# Substitutions in an antibody Fv against toxin ParE1/3/4

The starting design was an antibody Fv lying across helices, strands and loops of toxin ParE1/3/4 from Bacillota. Its structures and all the binding outcomes below were predictions, with no measured affinities to back them.

Target sequence: MSGHKVVYSEQAEKDLREIYEYIALTLLEPDIAKGQARRIMDAVVKLHHMPLRHQLYEKEPWRSKGLRVLPVDNYLVFYLPVEKQKTVAVVRIMYGGRNVEEQLLRTDTDK

Starting design: VH: QVQLKESGPGLVAPSQSLSITCTVSGFSLTSNGINWVRQPPEKGLEWLGMIFTDGSALYNSALKSRLSITKDNSKSQVFLKMNSLQTDDTARYYCAMFDFYIDSDYWGQGTLVTVSA VL: NIMMTQSPSSLAVSAGEKVTMSCKSSQSLFFPQAGDDILAWYQQKPGQSPKLLIYWASSRKSGVPDRFTGSGSGTDFTLTINSVQTEDLAVYYCHQYSLRRTFGGGTKLEIK

The two are predicted to dock like this:
Amino acid sequence: MSGHKVVYSEQAEKDLREIYEYIALTLLEPDIAKGQARRIMDAVVKLHHMPLRHQLYEKEPWRSKGLRVLPVDNYLVFYLPVEKQKTVAVVRIMYGGRNVEEQLLRTDTDK
Amino acid sequence: QVQLKESGPGLVAPSQSLSITCTVSGFSLTSNGINWVRQPPEKGLEWLGMIFTDGSALYNSALKSRLSITKDNSKSQVFLKMNSLQTDDTARYYCAMFDFYIDSDYWGQGTLVTVSA
Amino acid sequence: NIMMTQSPSSLAVSAGEKVTMSCKSSQSLFFPQAGDDILAWYQQKPGQSPKLLIYWASSRKSGVPDRFTGSGSGTDFTLTINSVQTEDLAVYYCHQYSLRRTFGGGTKLEIK
Repeated sequence: MSGHKVVYSEQAEKDLREIYEYIALTLLEPDIAKGQARRIMDAVVKLHHMPLRHQLYEKEPWRSKGLRVLPVDNYLVFYLPVEKQKTVAVVRIMYGGRNVEEQLLRTDTDK
Repeated sequence: QVQLKESGPGLVAPSQSLSITCTVSGFSLTSNGINWVRQPPEKGLEWLGMIFTDGSALYNSALKSRLSITKDNSKSQVFLKMNSLQTDDTARYYCAMFDFYIDSDYWGQGTLVTVSA
Repeated sequence: NIMMTQSPSSLAVSAGEKVTMSCKSSQSLFFPQAGDDILAWYQQKPGQSPKLLIYWASSRKSGVPDRFTGSGSGTDFTLTINSVQTEDLAVYYCHQYSLRRTFGGGTKLEIK
């Protein structure tokens, strides 16, 4: 229906870069790193369409703030739909794990 | 509820090709990738490869030349093909989905494939 | 490829004893983006599919008894069973899941 503008926060851009660098430089798989980054970015672009279709993050305060979770392989894309501005703000991109909540608490959602 | 089920040929002659189908339910193949793992009798687990949500695949380096993993999202099916079978390819073949977000893993029952003359 | 080495290959203990088994990786499994070591332990009882026990090196899956403890970091990991029970008869596999997944060769636990 509506075309939302999708933007990455500075932290989300850094997150994506660090994911690429881990696979490319630590695991020494640069072609696979490109594929992973492409899959994440392609999934994020699709959030311009129906961005409320993915689940809310279950824990507070993020659930009440409307934070949503888009899984891509082993990674979780955390984003906020801002309907009044027709914008999707990608807040974090993290490897799914037990430390997700802790990393979210340190995240500045003001951009 | 997530379920996976493998369907394969049972018995295959050496030098032939193996084809196994993994049928999934309770999740979408566009949201989660699928892994293939085999276990020869009385031996350990060996990861064969996986298919990502976009249809690209990643293979065990030692087996890459003989493996092909593909899928049909509309049928909720993932396909494993392995060429040039030998007797040491005899194993139970599993498909599996790993979901770290909900601390869960899902395995099929596995299908036994025997390679013998 | 990240190689996973388990030791010992087998052991036998009496019920109630403490068991420790080792898993070593050929490179660090710590992933800074995850903030964790991407290492799991699986239990496979005779005739069954593998079952997840531990993930993130030390996190117990729901329903796993607290006698199972995962520890270690980097390249050296340990699964400990405090006070082994007869139902713990199984092969235990460590498993790294960074990218190309690999399993250790397994440690077979027998109860006697």

Numbering runs sequentially along each chain. Antibody residues are labelled heavy-chain or light-chain, and all others belong to the target.

CDR-H2 sat against target Ile32, Arg39 and Asp73, with CDR-H3 on Asn74 and Leu76. CDR-L1 met Ile19, Tyr22 and Tyr75 and shared the stretch from Ile93 to Asn99 with CDR-L2. CDR-L3 covered Leu27, Glu29 and Ile32. Each step was made on the best design so far, called the parent sequence, and compared with it.

## Step 1: heavy-chain F52W + Y101I

Heavy-chain Phe52 rested on target Arg39 and Asp73, and heavy-chain Tyr101 on Leu76. The pair of substitutions was predicted to be tolerated, with no clear gain, so the parent sequence stayed.

The tryptophan traded Asp73 for Ile32, while the isoleucine traded Leu76 for Asn74 and Gly96. Gains and losses may have roughly cancelled.

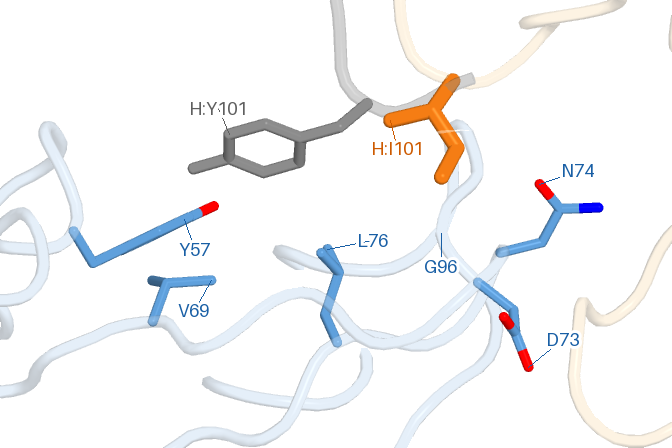
Heavy-chain Y101I near target Asn74, Leu76 and Gly96, with the old side chain gray, the new one orange and target residues blue. In every panel, a dashed line is a polar contact in that particular model; the text counts only contacts that most of the models share.

## Step 2: heavy-chain T53L + light-chain G35E

Heavy-chain Thr53 only grazed target Arg39 and Asp73, and light-chain Gly35 hydrogen-bonded to Asn99 through its backbone. This variant outperformed the parent sequence in silico and replaced it.

The leucine settled against Arg39, Val72 and Asp73. The glutamate kept the backbone bond, lay against Gln103 and formed a salt bridge with Arg106, though it also approached the like-charged Glu102. Either the hydrophobic packing or the new charge pair could have helped.

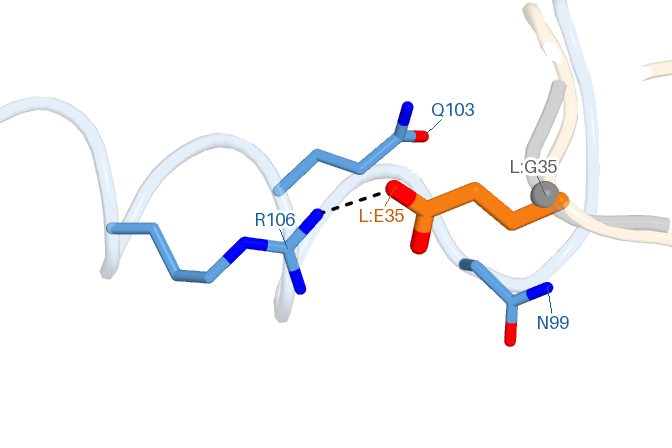
Light-chain G35E with target Asn99, Gln103 and Arg106.

## Step 3: heavy-chain L53D + D54N + light-chain A34M

Heavy-chain Leu53 covered target Arg39, Val72 and Asp73, and heavy-chain Asp54 made salt bridges to Arg38 and Arg39. Light-chain Ala34 touched Tyr95 and bonded to Asn99 through its backbone. The calculation strongly disfavored the combination, which was dropped.

The new aspartate put negative charge beside Asp73, and the neutral asparagine lost both salt bridges. The methionine reached Met94, but the Asn99 bond disappeared. Poorer charge matching was a plausible cause, although no single substitution could be blamed.

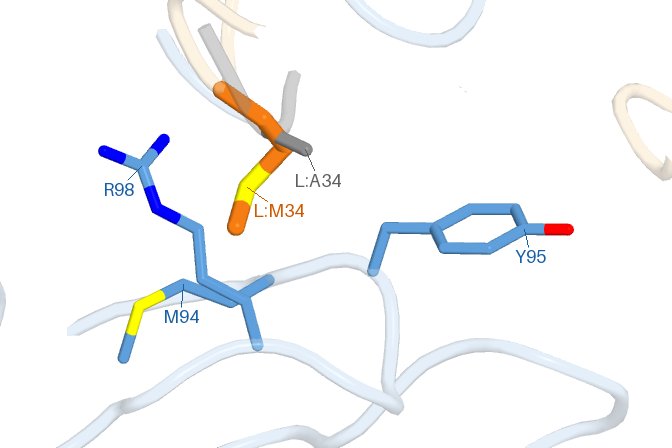
Light-chain A34M with target Met94, Tyr95 and Arg98, the old binder overlaid on the new pose.

## Step 4: heavy-chain L58W + light-chain F31L + D36N

Heavy-chain Leu58 touched target Ile32, light-chain Phe31 lay against Tyr22 and Tyr95, and light-chain Asp36 formed a salt bridge with Arg98. By the model, this variant was far less likely to bind, and it was discarded.

It could not be placed reliably on the target, so there were no new contacts to interpret. Added bulk, a missing aromatic ring and a missing charge were all possible causes.

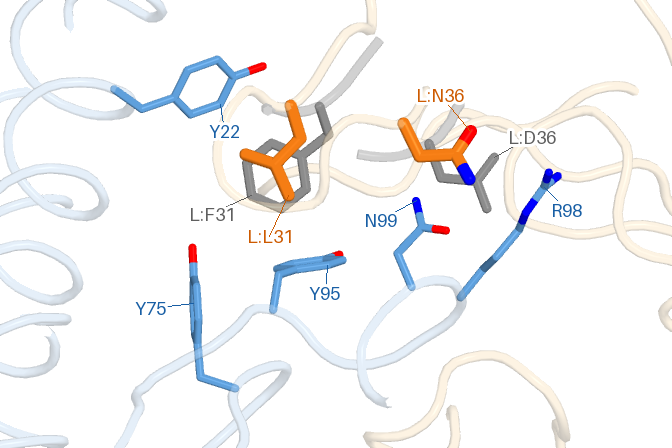
Light-chain F31L + D36N with target Tyr22, Tyr75, Tyr95 and Arg98.

## Step 5: light-chain F31Y

Light-chain Phe31, next to target Tyr22 and Tyr95, received a hydroxyl group. The substitution was predicted to improve binding and was carried forward.

Tyrosine kept both aromatic neighbors and added packing and a hydrogen bond with Tyr75. This cluster of target tyrosines probably suited a ring with a polar tip. Nearby, light-chain Gln33 gained a hydrogen bond to the Tyr95 backbone.

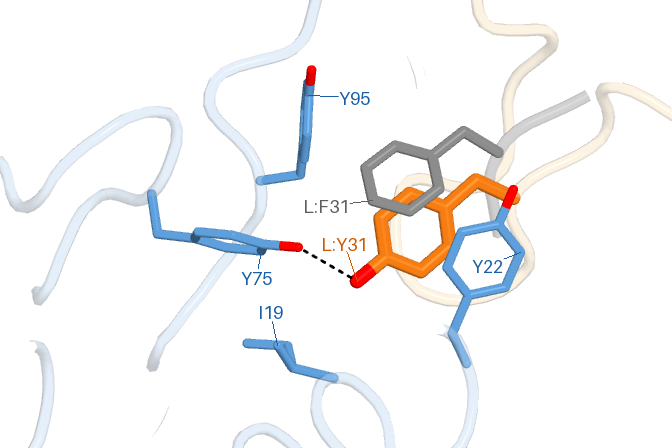
Light-chain F31Y with target Ile19, Tyr22, Tyr75 and Tyr95.

## Step 6: light-chain D36N

Light-chain Asp36, the salt-bridge partner of target Arg98, was now changed alone. The variant underperformed in silico and was not kept.

Asparagine made only glancing contact with Arg98 and Asn99. Because it is nearly the same size as aspartate, the lost charge was the likeliest explanation.

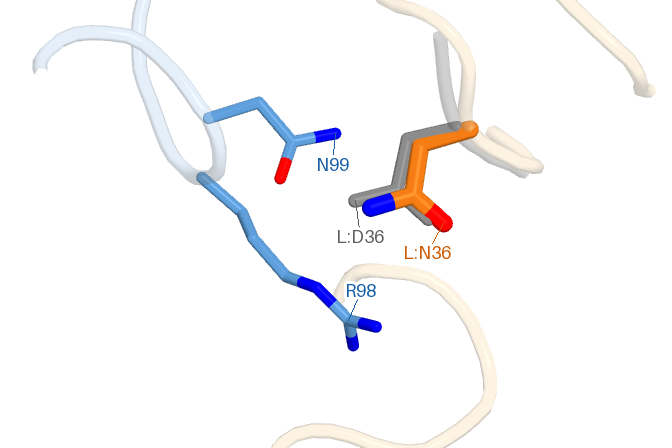
Light-chain D36N with target Arg98 and Asn99.

## Step 7: light-chain E35G

This reversion removed the light-chain Glu35 side chain from target Gln103 and Arg106. It was predicted to impair binding, so glutamate stayed.

Glycine retained only the backbone bond to Asn99. That suggested the glutamate side chain contributed in its own right, probably through the Arg106 salt bridge.

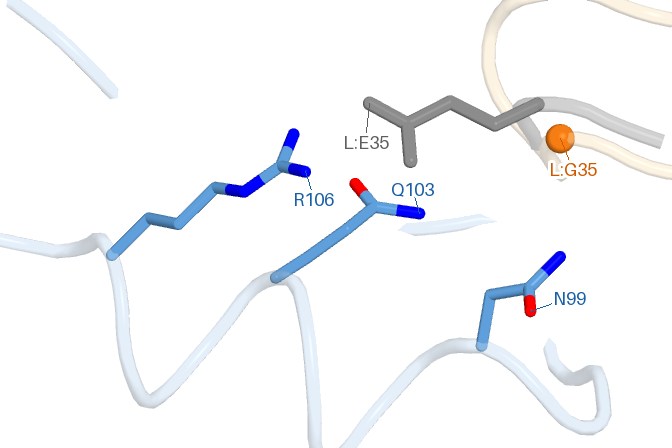
Light-chain E35G with target Asn99, Gln103 and Arg106.

## Step 8: heavy-chain Y101F + light-chain S58R + S98G

Heavy-chain Tyr101 lay on target Leu76 and Gly96, light-chain Ser58 hydrogen-bonded to Arg98, and light-chain Ser98 skimmed Tyr22 and Leu27. The set was disfavored by the calculation and left behind.

The phenylalanine kept only Leu76, and the glycine made little contact. The arginine replaced a hydrogen bond with positive charge close to Arg98. Repulsion there was a reasonable suspect, but it was not tested separately.

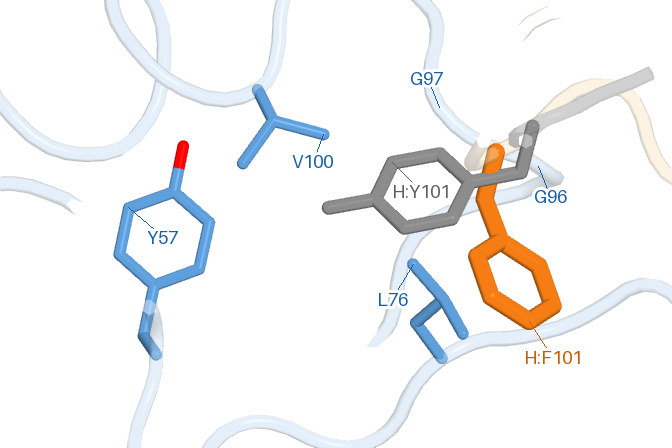
Heavy-chain Y101F with target Leu76, Gly96, Gly97 and Val100.

## Step 9: heavy-chain L53F

In the current parent sequence, heavy-chain Leu53 leaned on target Val72. Phenylalanine was predicted to be damaging, and leucine remained.

The ring touched more of the target, reaching Arg39 and Asp73 as well. Elsewhere, however, light-chain Tyr31 lost Tyr75 and heavy-chain Tyr101 lost Gly96. The extra bulk may have shifted the Fv at the expense of more useful contacts.

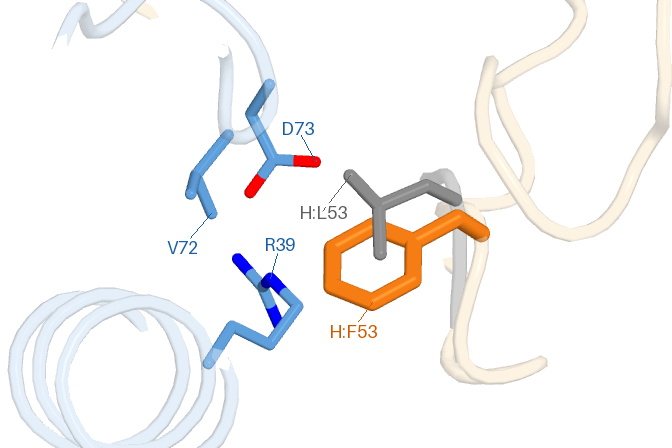
Heavy-chain L53F with target Arg39, Val72 and Asp73.

## Step 10: light-chain E35D

Light-chain Glu35, which engaged target Asn99, Gln103 and Arg106, was shortened by one carbon. The model made this variant less likely to bind, and it was set aside.

Aspartate found no stable contact. Negative charge apparently helped here only on a side chain long enough to reach Arg106.

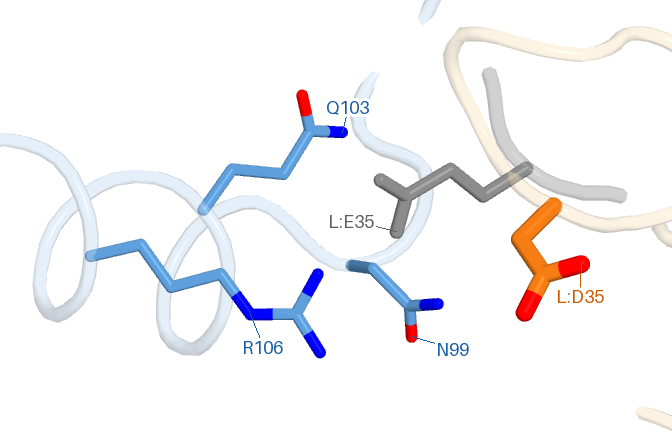
Light-chain E35D with target Asn99, Gln103 and Arg106.

## Step 11: heavy-chain D54E + S56T

Both positions faced target Arg39: heavy-chain Asp54 now simply rested against it, and heavy-chain Ser56 hydrogen-bonded to it. Together the substitutions underperformed in silico, and neither was kept.

The glutamate gained a salt bridge to Arg39, but the threonine lost the hydrogen bond, and light-chain Gln33 lost its bond to the Tyr95 backbone. Those losses may have outweighed the new charge pair.

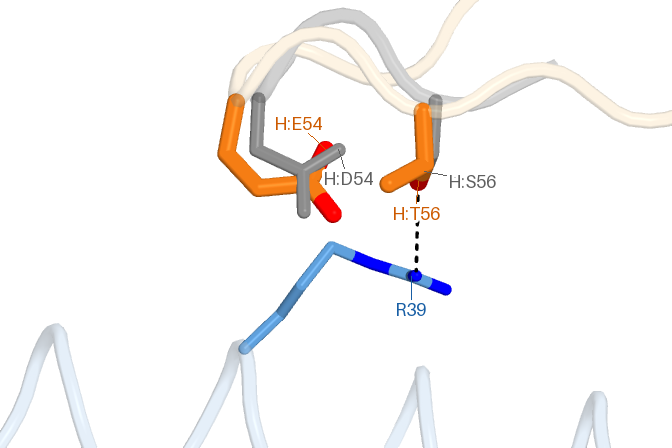
Heavy-chain D54E + S56T with target Arg39.

## Step 12: light-chain R100T

Light-chain Arg100 in CDR-L3 formed a salt bridge with Glu29 in a target loop. Replacing it was predicted to impair binding, so the parent sequence stood.

Threonine had no lasting contact with the target. With nothing else lost, the missing salt bridge was the probable cause.

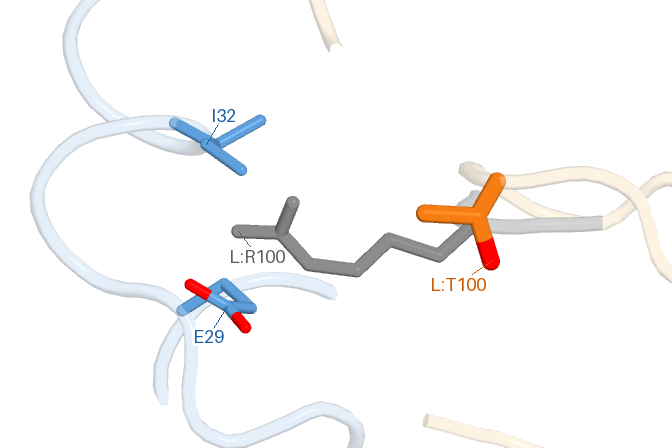
Light-chain R100T with target Glu29 and Ile32.

## Step 13: light-chain Q33R

Light-chain Gln33 touched target Ile19 and hydrogen-bonded to the backbone of Ile93 and Tyr95, while its own backbone bonded to Gln103. The calculation disfavored arginine, which was not adopted.

Arginine formed salt bridges with Asp15 and Glu18, but approached the positive Arg92 and gave up Ile19 and the Tyr95 bond. Light-chain Tyr31 also lost Tyr75, and light-chain Pro32 lost Tyr22. The new bridges seemingly could not repay the disturbance to CDR-L1.

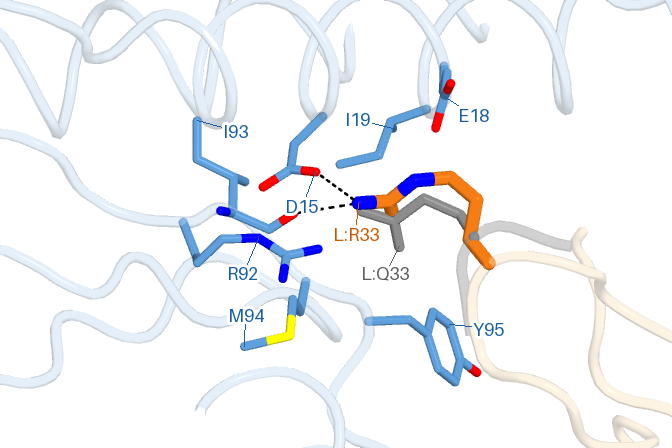
Light-chain Q33R with target Asp15, Glu18, Arg92 and Ile93.

## Step 14: light-chain Q33N

The same glutamine, between target Ile19 and the strand carrying Ile93 and Tyr95, became a shorter amide. This was predicted to be advantageous and entered the parent sequence.

Asparagine preserved the hydrogen bonds and the Ile19 contact while adding Met94. An amide can pair with exposed backbone groups, and the shorter one probably fitted this strand more snugly.

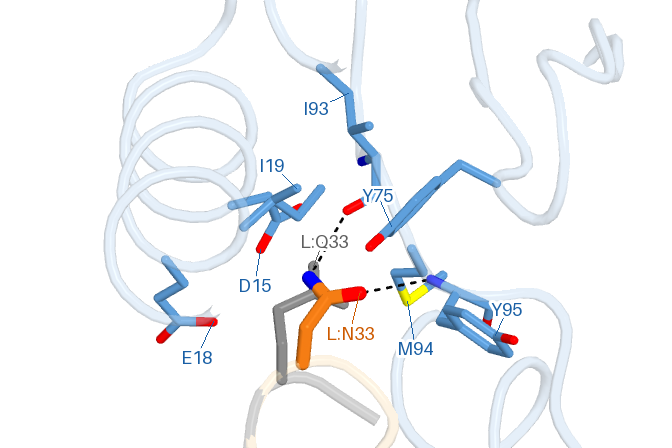
Light-chain Q33N with target Ile19, Ile93, Met94 and Tyr95.

## Step 15: light-chain D37N + I38L + S98L

Light-chain Asp37 had no consistent target contact, light-chain Ile38 brushed Tyr22, and light-chain Ser98 lightly touched Tyr22 and Leu27. The calculation favored the trio, and all were carried forward.

The leucine at light-chain position 38 met Tyr95, and the one at 98 nestled against Tyr22 and Leu27. The asparagine remained unengaged. Fuller hydrophobic packing was the likely benefit, although the individual contributions were not separated.

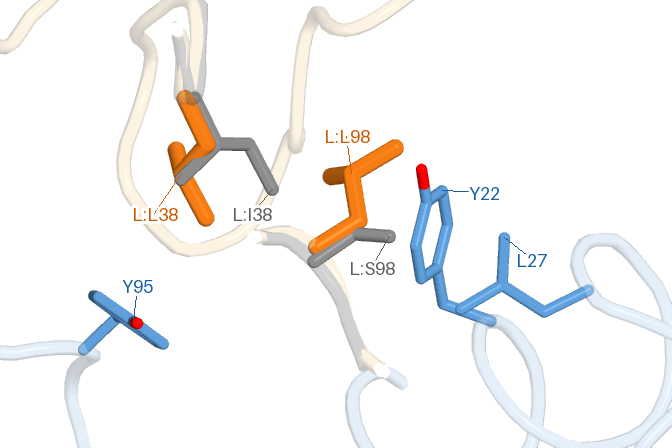
Light-chain S98L + I38L with target Tyr22, Leu27 and Tyr95.

## Step 16: heavy-chain F52L

Heavy-chain Phe52 lay against target Arg39. Leucine performed about equally in silico, leaving the parent sequence unchanged.

It only grazed Arg39 and Asp73, while heavy-chain Ser56 lost its Arg39 bond and heavy-chain Tyr101 lost Val100. The contacts did not explain why this cost so little.

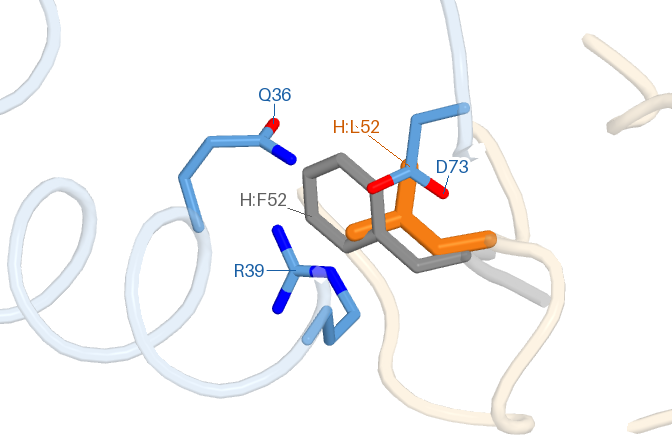
Heavy-chain F52L with target Gln36, Arg39 and Asp73.

## The final design

The best design came from step 15 and carried heavy-chain T53L with light-chain F31Y + Q33N + G35E + D37N + I38L + S98L. It far outperformed the starting design in silico, and its interface was predicted with confidence.

Final sequence: VH: QVQLKESGPGLVAPSQSLSITCTVSGFSLTSNGINWVRQPPEKGLEWLGMIFLDGSALYNSALKSRLSITKDNSKSQVFLKMNSLQTDDTARYYCAMFDFYIDSDYWGQGTLVTVSA VL: NIMMTQSPSSLAVSAGEKVTMSCKSSQSLFYPNAEDNLLAWYQQKPGQSPKLLIYWASSRKSGVPDRFTGSGSGTDFTLTINSVQTEDLAVYYCHQYLLRRTFGGGTKLEIK

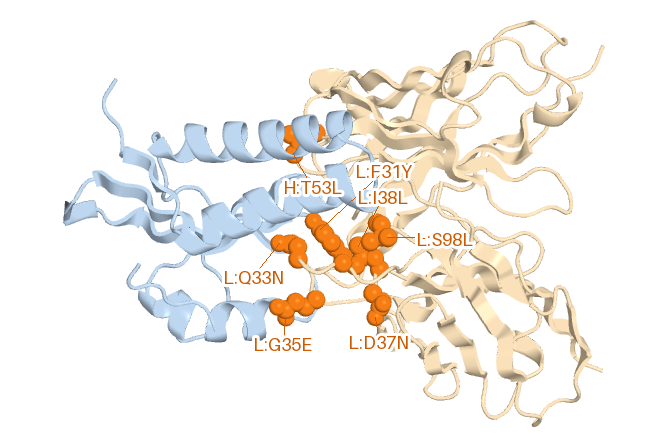
The whole final complex, with the target pale blue, the binder pale orange and side chains that differ from the start as orange spheres.

## What this target wants from a binder

The clearest predicted preferences lay in CDR-L1. The predictions favored tyrosine at light-chain 31 against target Tyr22, Tyr75 and Tyr95, and a short amide at light-chain 33 for the backbone of Ile93 and Tyr95. They also favored well-placed opposite charges: light-chain Glu35 for Arg106, light-chain Asp36 for Arg98, and light-chain Arg100 for Glu29.

Leucine appeared to suit the hydrophobic patches, with heavy-chain 53 on target Val72, light-chain 38 on Tyr95, and light-chain 98 on Tyr22 and Leu27, though each arrived alongside other substitutions. Light-chain Trp56 and light-chain Leu99 also supplied packing but were never varied, while heavy-chain 52 tolerated change.

The predictions argued against removing those charge pairs, shortening light-chain Glu35, or placing phenylalanine at heavy-chain 53 or arginine at light-chain 33. Combined substitutions also suggested avoiding like charges beside target Asp73 and Arg98. Added contacts tended to be favored when the existing CDR-L1 hydrogen bonds and packing largely survived them.